User: The target is septation protein SpoVG from an Omnitrophica bacterium: MNNKPVIKVERIHLLEGDSPTKAFCDLLILDTFLVKGLRIVQGKESLFVSMPQQQGRDSKWYDTFFPVSREMRKGLEELVLESYSEYQKQ
The starting design is a 90-residue minibinder: MDTEEDEEFYRLLEEVMREEIEEAAEESEEELAEFEFLARIIDASRENMRKARELAEERGYSSDREGIREFLREARNELKEFFRRLERNQ
How does it sit?

Expert: Its second, third and fourth helices cover a largely hydrophobic surface. Binder Phe37 rests among target Ile7, Phe65, Phe66, Pro67 and Met72, helix 3 lies over target Phe33, and binder Phe82 and Phe83 meet target Ile7. All structures and binding effects here are computed, and none has been tested experimentally.

User: What does Ala33→Leu/Phe71→Leu/Phe83→Met do to the binder?

Expert: Ala33 contacts target Val68, Phe71 grazes target Phe33, and Phe83 sits against target Ile7 and Met72. Predicted binding is greatly reduced, and no reliable pose emerges. Losing two aromatic rings may loosen the packing, though no single change can be blamed.

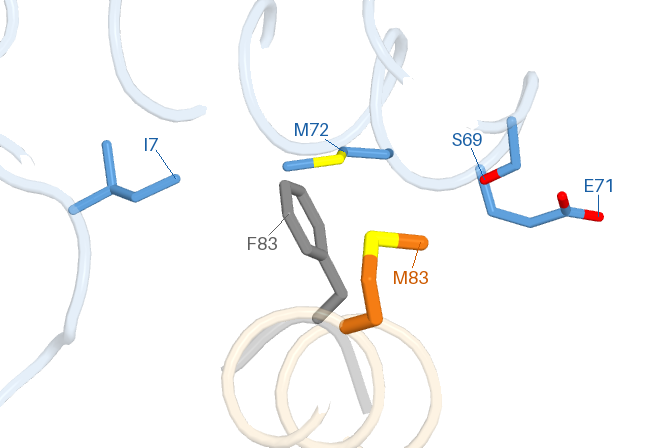
Phe83→Met near target Ile7 and Met72, with the old side chain gray, the new one orange and target residues blue. In every panel, a dashed line is a polar contact in that particular model; the text goes by what most predictions agree on, which may be fewer bonds.

User: And Ile41→Ser/Asp43→Tyr?

Expert: Ile41 touches target Ile29, Phe33 and Phe65, while Asp43 has no lasting partner. This mutant is expected to be a stronger binder and becomes the incumbent. Ser41 keeps only Ile29, which binder Phe37 now reaches too, and binder Lys51 leaves target Phe33. The smaller serine may let Phe37 settle in, although Tyr43 could contribute from outside the interface.

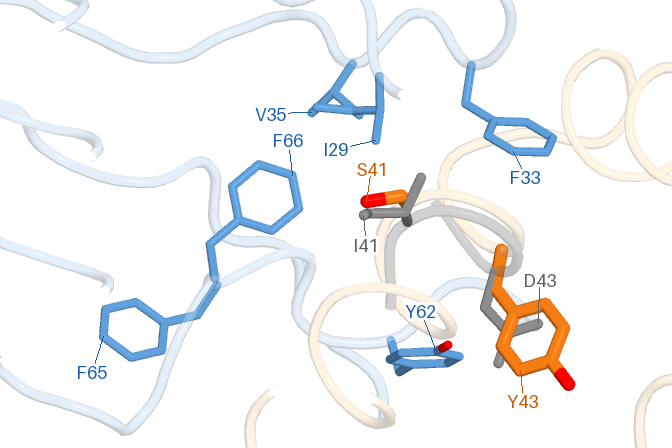
Ile41→Ser/Asp43→Tyr with target Ile29, Phe33 and Phe65.

User: What about Leu38→Val/Phe83→Leu/Glu87→Gln?

Expert: Leu38 and Glu87 only brush target Leu30 and Glu71, respectively, while Phe83 spans target Ile7 and Met72. The set is predicted to be strongly deleterious. Val38 loses contact, Gln87 meets Glu71, and Leu83 holds Met72 but not Ile7. Despite new contacts nearby, leucine may underfill the ring's space.

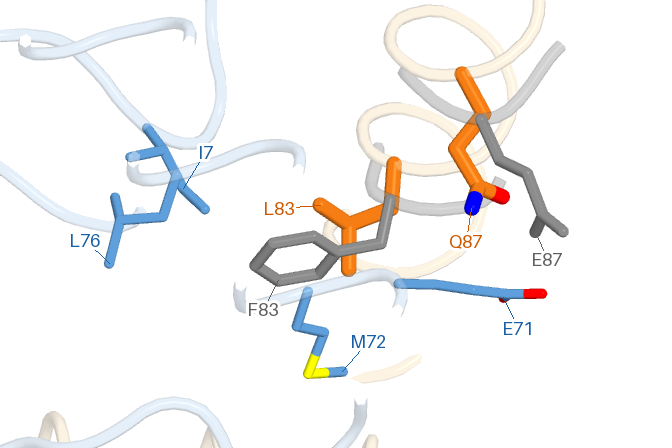
Phe83→Leu/Glu87→Gln with target Ile7, Glu71 and Met72.

User: How does Ala52→Asn/Phe83→Tyr fare?

Expert: Ala52 lies on target Phe33, and Phe83 on target Ile7 and Met72. Predicted binding is sharply reduced, with no dependable placement. Both changes bring polar groups to hydrophobic sites, where they may lack hydrogen-bond partners.

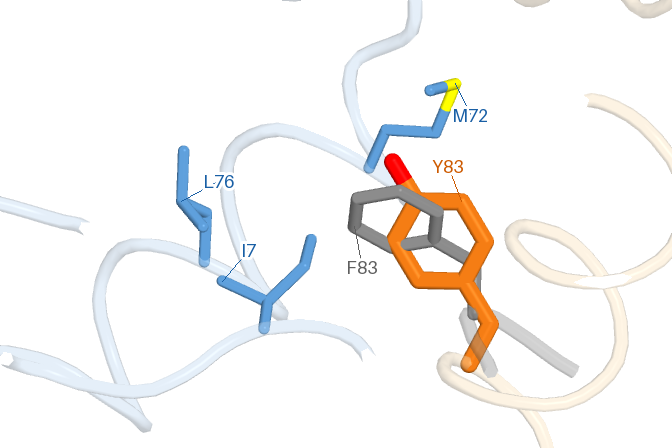
Phe83→Tyr laid onto the earlier pose, near target Ile7, Met72 and Leu76.

User: And Ala52→Gly/Glu87→Ile?

Expert: Ala52 contacts target Phe33, and Glu87 skims target Glu71. The pair is predicted to be neutral, so the incumbent stays. Gly52 hardly reaches Phe33, while Ile87 leans on Glu71. Either both effects are small or they cancel.

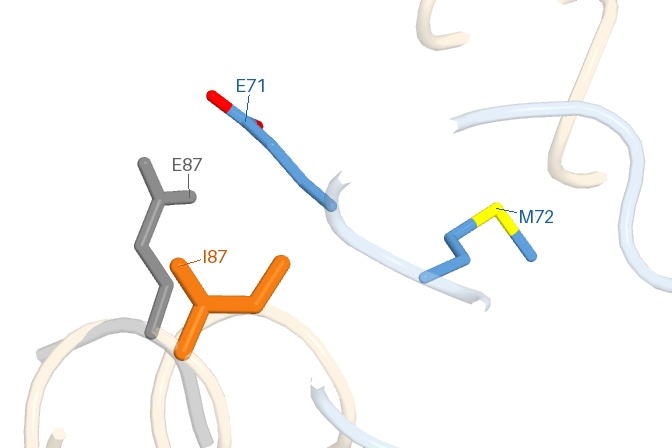
Glu87→Ile beside target Glu71 and Met72.

User: What happens with Ala44→Glu/Asn48→Val/Phe82→Tyr?

Expert: Ala44 grazes target Val35 and Thr64, and Phe82 covers target Val6 and Ile7. Asn48 touches target Phe33 and hydrogen-bonds to the target's Leu34 backbone. A much weaker binder is expected, and its position is uncertain. Valine's side chain cannot make that bond, and the added charge and hydroxyl may also fit poorly.

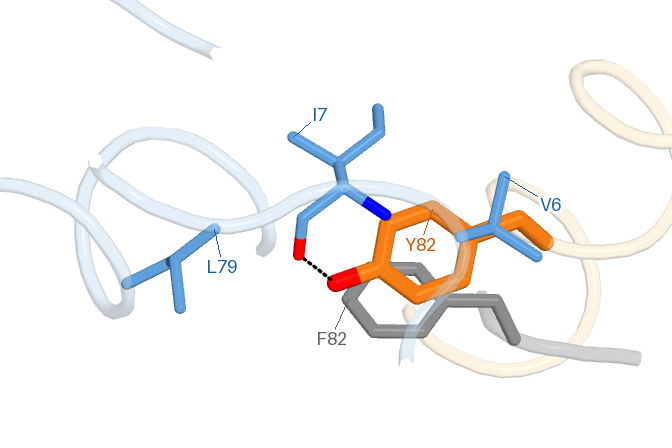
Phe82→Tyr near target Val6, Ile7 and Leu79.

User: What about Arg40→Gln/Ser45→Arg/Leu86→Arg?

Expert: Arg40 rests on target Phe65 and Phe66, Ser45 has no steady partner, and Leu86 meets target Gly75. Predicted binding is improved, making this the incumbent. Gln40 keeps Phe65 and hydrogen-bonds to the Phe66 backbone, Arg45 reaches target Leu34, and Arg86 lies on target Leu79 while forming a salt bridge with target Glu82. Arginine offers both a greasy stem and a charged tip, but any of these changes could be responsible.

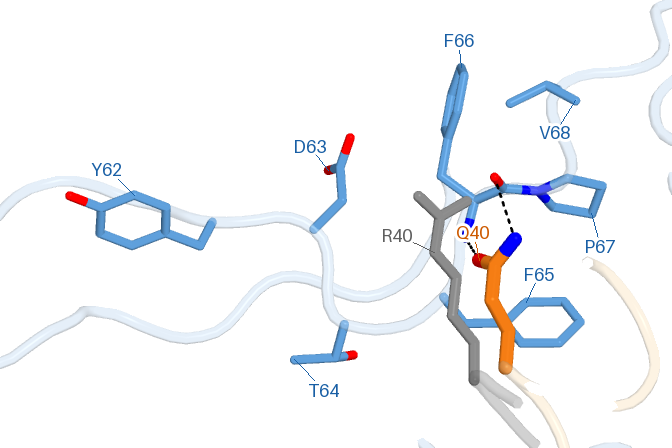
Arg40→Gln beside target Phe65 and Phe66.

User: And Ser41→Ile/Arg45→Ser/Arg86→Leu?

Expert: Ser41 touches target Ile29, Arg45 target Leu34, and Arg86 target Leu79 and Glu82. These reversions are predicted to be deleterious. Ile41 regains target Phe33 and Phe65, but both arginines' contacts vanish, binder Phe37 leaves Ile29, and binder Gln40 leaves Phe65. Isoleucine may win its contacts at its neighbours' expense.

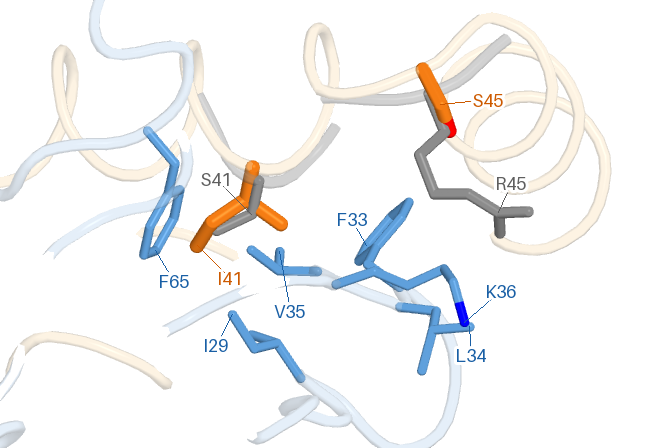
Ser41→Ile/Arg45→Ser with target Ile29, Phe33, Leu34 and Phe65.

User: What does Ala33→Pro/Ala52→Pro/Glu78→Arg do?

Expert: Ala33 brushes target Ser69 and Met72, Ala52 meets target Phe33, and binder Glu78 meets target Leu30. Predicted binding is severely reduced, and no clear pose remains. Proline interrupts helical hydrogen bonding, so helices 2 and 3 probably distort.

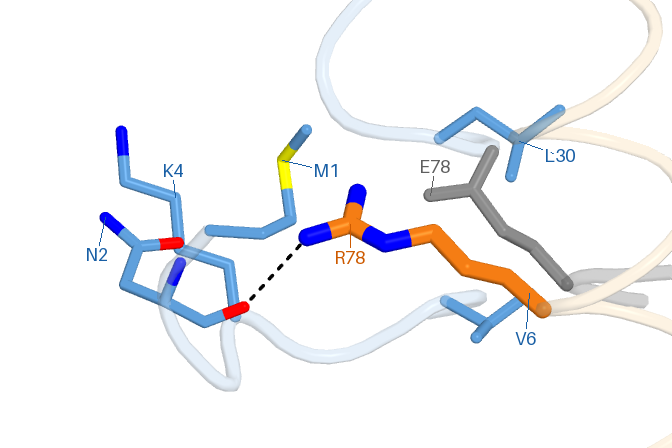
Glu78→Arg near target Lys4, Val6 and Leu30.

User: How about Lys51→Phe/Ala52→Phe?

Expert: Lys51 lies against target Thr32, and Ala52 against target Phe33. The mutant is expected to be a weaker binder. Both rings keep those partners, and binder Arg45 gains target Lys36, so the contacts don't explain the decline. Crowding is one possibility.

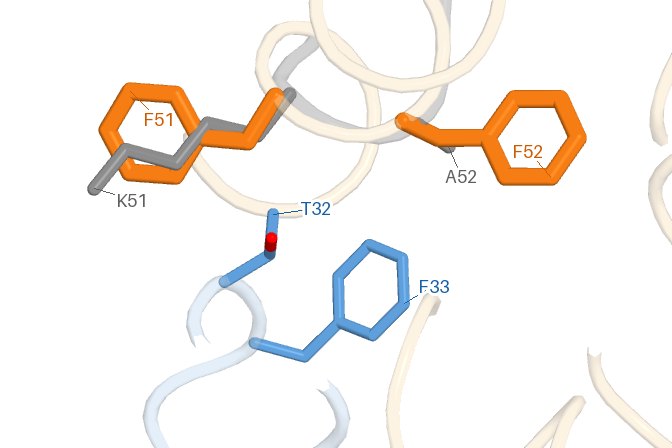
Lys51→Phe/Ala52→Phe against target Thr32 and Phe33.

User: And Ser41→Phe/Leu79→Met?

Expert: Ser41 contacts target Ile29, and binder Leu79 contacts target Ile7. The pair is predicted to be highly deleterious. Phe41 adds target Phe33 and Phe65, and Met79 adds target Val6 and Ile29, yet binder Phe37 loses Ile29 and binder Arg45 loses target Leu34. As with isoleucine, bulk at 41 may displace Phe37.

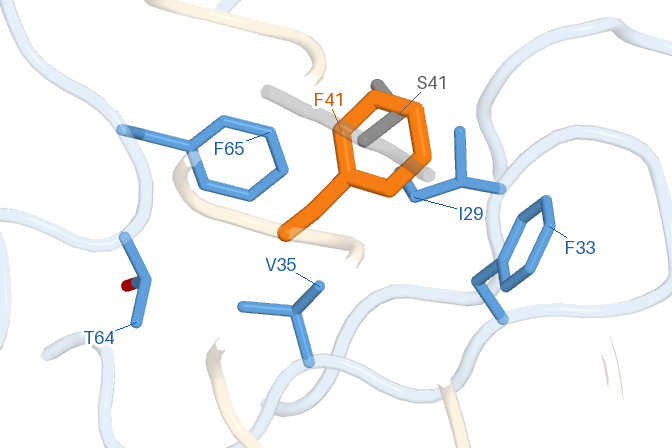
Ser41→Phe among target Ile29, Phe33 and Phe65.

User: What about Met1→Gly/Leu32→Tyr?

Expert: Neither old residue touches the target consistently. Predicted binding is improved, and this mutant becomes the incumbent. Tyr32 and binder Glu36 now both rest on target Val68, although binder Gln90 stops packing against target Glu78. Gly1 makes no contact, so the ring covering a hydrophobic side chain is the likelier cause.

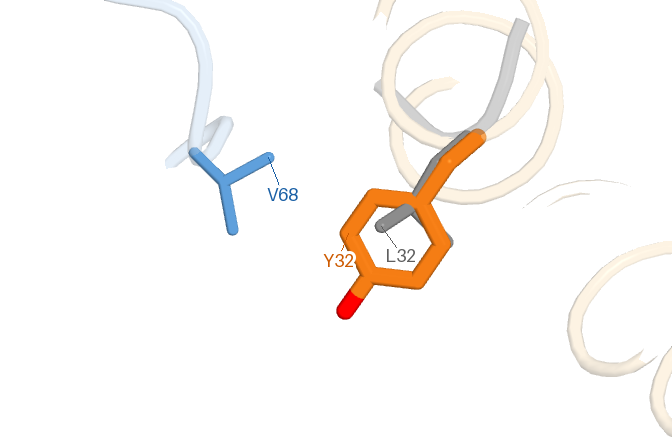
Leu32→Tyr beside target Val68.

User: How does Glu36→Ala/Glu87→Ser fare?

Expert: Glu36 touches target Val68 and hydrogen-bonds to its backbone, while Glu87 grazes target Glu71. Predicted binding is essentially unchanged, and the incumbent stands. Neither replacement reaches the target, suggesting that these contacts, even the hydrogen bond, are dispensable.

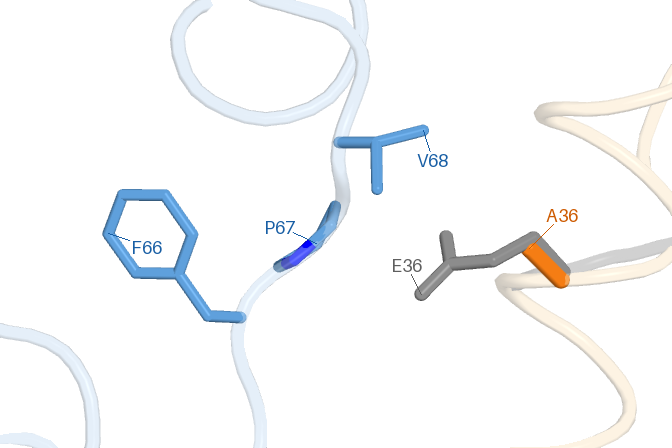
Glu36→Ala near target Phe66, Pro67 and Val68.

User: And Gln40→Phe/Leu79→Ala?

Expert: Gln40 meets target Phe65 and bonds to the target's Phe66 backbone, and binder Leu79 touches target Ile7. A far weaker binder is expected. Phe40 pushes in among target Ile29, Val35, Met51, Phe66, Met72 and Leu76, while Ala79 only skims target Val6. The pose shifts, pulling binder Tyr32 off target Val68 and binder Phe37 off target Phe65 and Pro67. The new packing apparently cannot repay those losses.

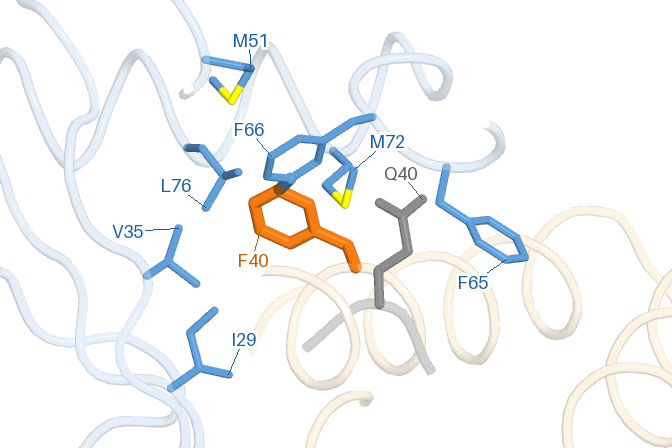
Gln40→Phe among target Ile29, Val35, Phe66 and Met72.

User: What does Glu4→Pro/Leu12→Ile do?

Expert: Both sit in helix 1, without steady target contacts. The changes are predicted to be neutral and are not kept. The new residues also miss the target, and proline is probably tolerated this near the helix's start.

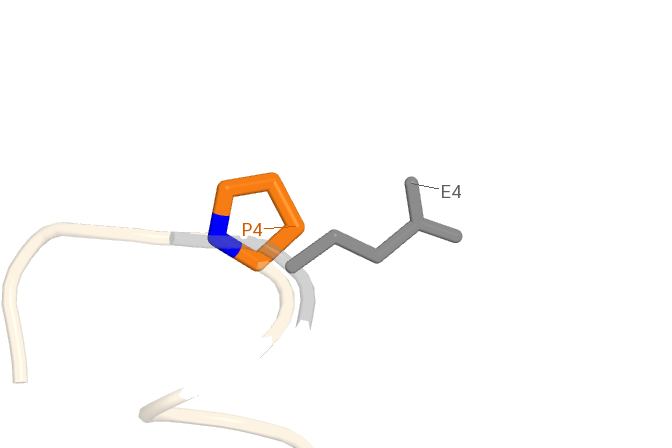
Glu4→Pro, with no target residue close enough to draw.

User: What about Phe37→Asn/Arg45→Met/Lys51→Pro?

Expert: Phe37 nests among target Ile7, Ile29, Phe65, Pro67, Met72 and Leu76. Arg45 touches target Leu34, and Lys51 target Thr32. Predicted binding is drastically reduced, leaving no trustworthy pose. Small, polar asparagine likely cannot fill that hydrophobic pocket, and proline may also break helix 3.

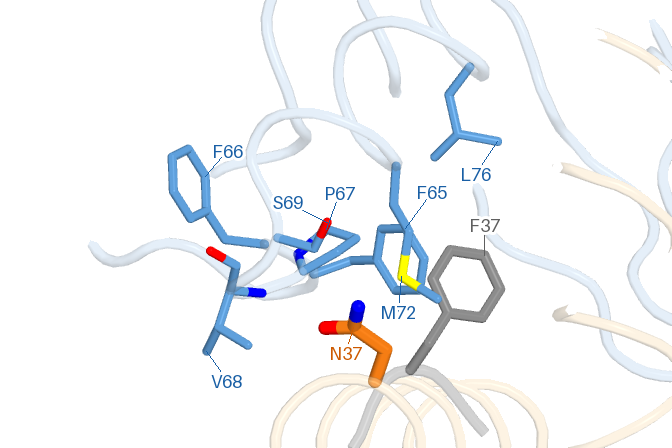
Phe37→Asn laid onto the earlier pose, near target Phe65, Pro67, Met72 and Leu76.

User: And Arg45→Tyr/Glu78→Asp?

Expert: Arg45 rests on target Leu34, and binder Glu78 on target Leu30. Predicted binding is about the same, so the incumbent remains. Both contacts survive, with Tyr45 adding target Lys36 and Asp78 adding target Val6. Position 45 seems not to need a positive charge.

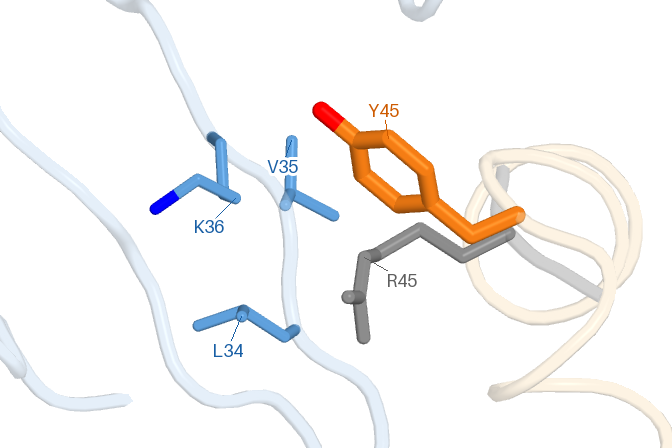
Arg45→Tyr beside target Leu34, Val35 and Lys36.

User: How about Glu36→Phe/Ala52→Met/Phe82→His?

Expert: Glu36 bonds to target Val68, Ala52 meets target Phe33, and Phe82 covers target Val6 and Ile7. The combination is predicted to be strongly deleterious. The replacements keep those neighbours, and Phe36 adds target Phe66, but its hydrogen bond is gone and binder Leu55 leaves Phe33. Methionine may crowd helix 3, and polar histidine may suit the hydrophobic patch poorly.

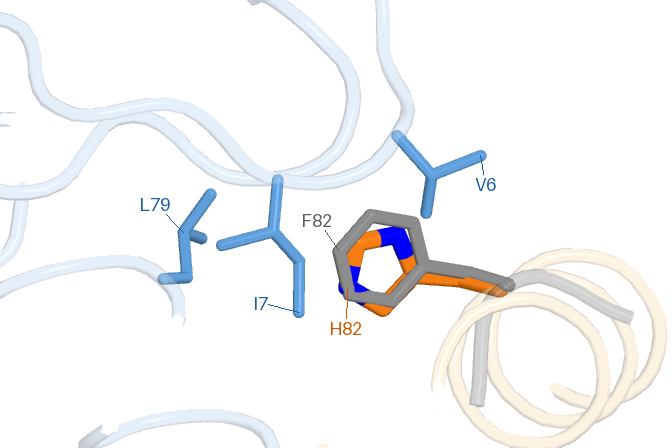
Phe82→His near target Val6, Ile7 and Leu79.

User: And Glu34→Arg/Ser41→Asp?

Expert: Glu34 lies against target Met72, and Ser41 against target Ile29. This is expected to be a much weaker binder, with no well-defined pose. Burying aspartate among hydrophobic residues is probably costly, though the charge reversal at 34 may contribute.

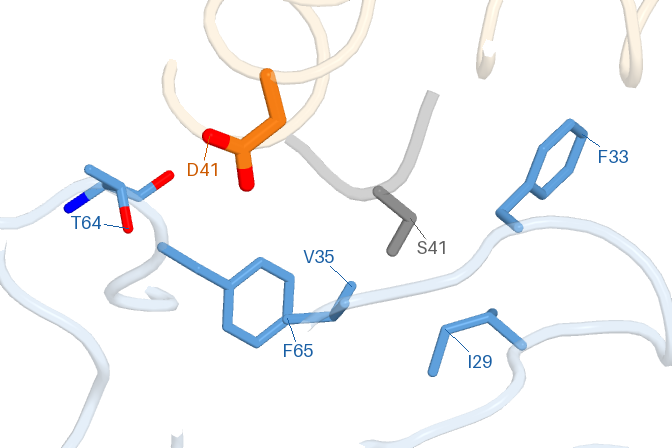
Ser41→Asp laid onto the earlier pose, near target Ile29, Phe33 and Phe65.

User: Which design comes out best overall?

Expert: The one carrying Met1→Gly/Leu32→Tyr/Arg40→Gln/Ile41→Ser/Asp43→Tyr/Ser45→Arg/Leu86→Arg. Its predicted binding is greatly improved over the start, and its interface is modelled with confidence.
Its sequence is: GDTEEDEEFYRLLEEVMREEIEEAAEESEEEYAEFEFLAQSIYARRENMRKARELAEERGYSSDREGIREFLREARNELKEFFRRRERNQ

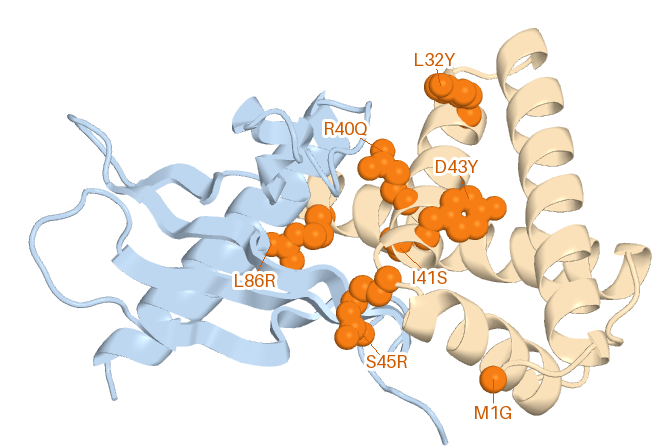
The whole final complex, with the target pale blue, the binder pale orange and side chains that differ from the start as orange spheres.

User: What does this target want from a binder?

Expert: Since changes always come in groups, each position's role is an inference. The predictions favor phenylalanines at binder positions 37, 82 and 83, with leucine at 79, covering the hydrophobic surface around target Ile7 and Met72. Beside them, they favor small, uncharged residues: serine at 41 near target Ile29, and alanine or glycine at 52 over target Phe33.

Around that core, they favor Gln40 and Asn48 bonding to the backbone of target Phe66 and Leu34, Tyr32 on target Val68, arginine or tyrosine at 45 on target Leu34, and Arg86 pairing with target Glu82. Binder position 87 appears permissive. They disfavor bulk at 40, 41 or 52, polar groups in the hydrophobic core, and prolines within the contacting helices.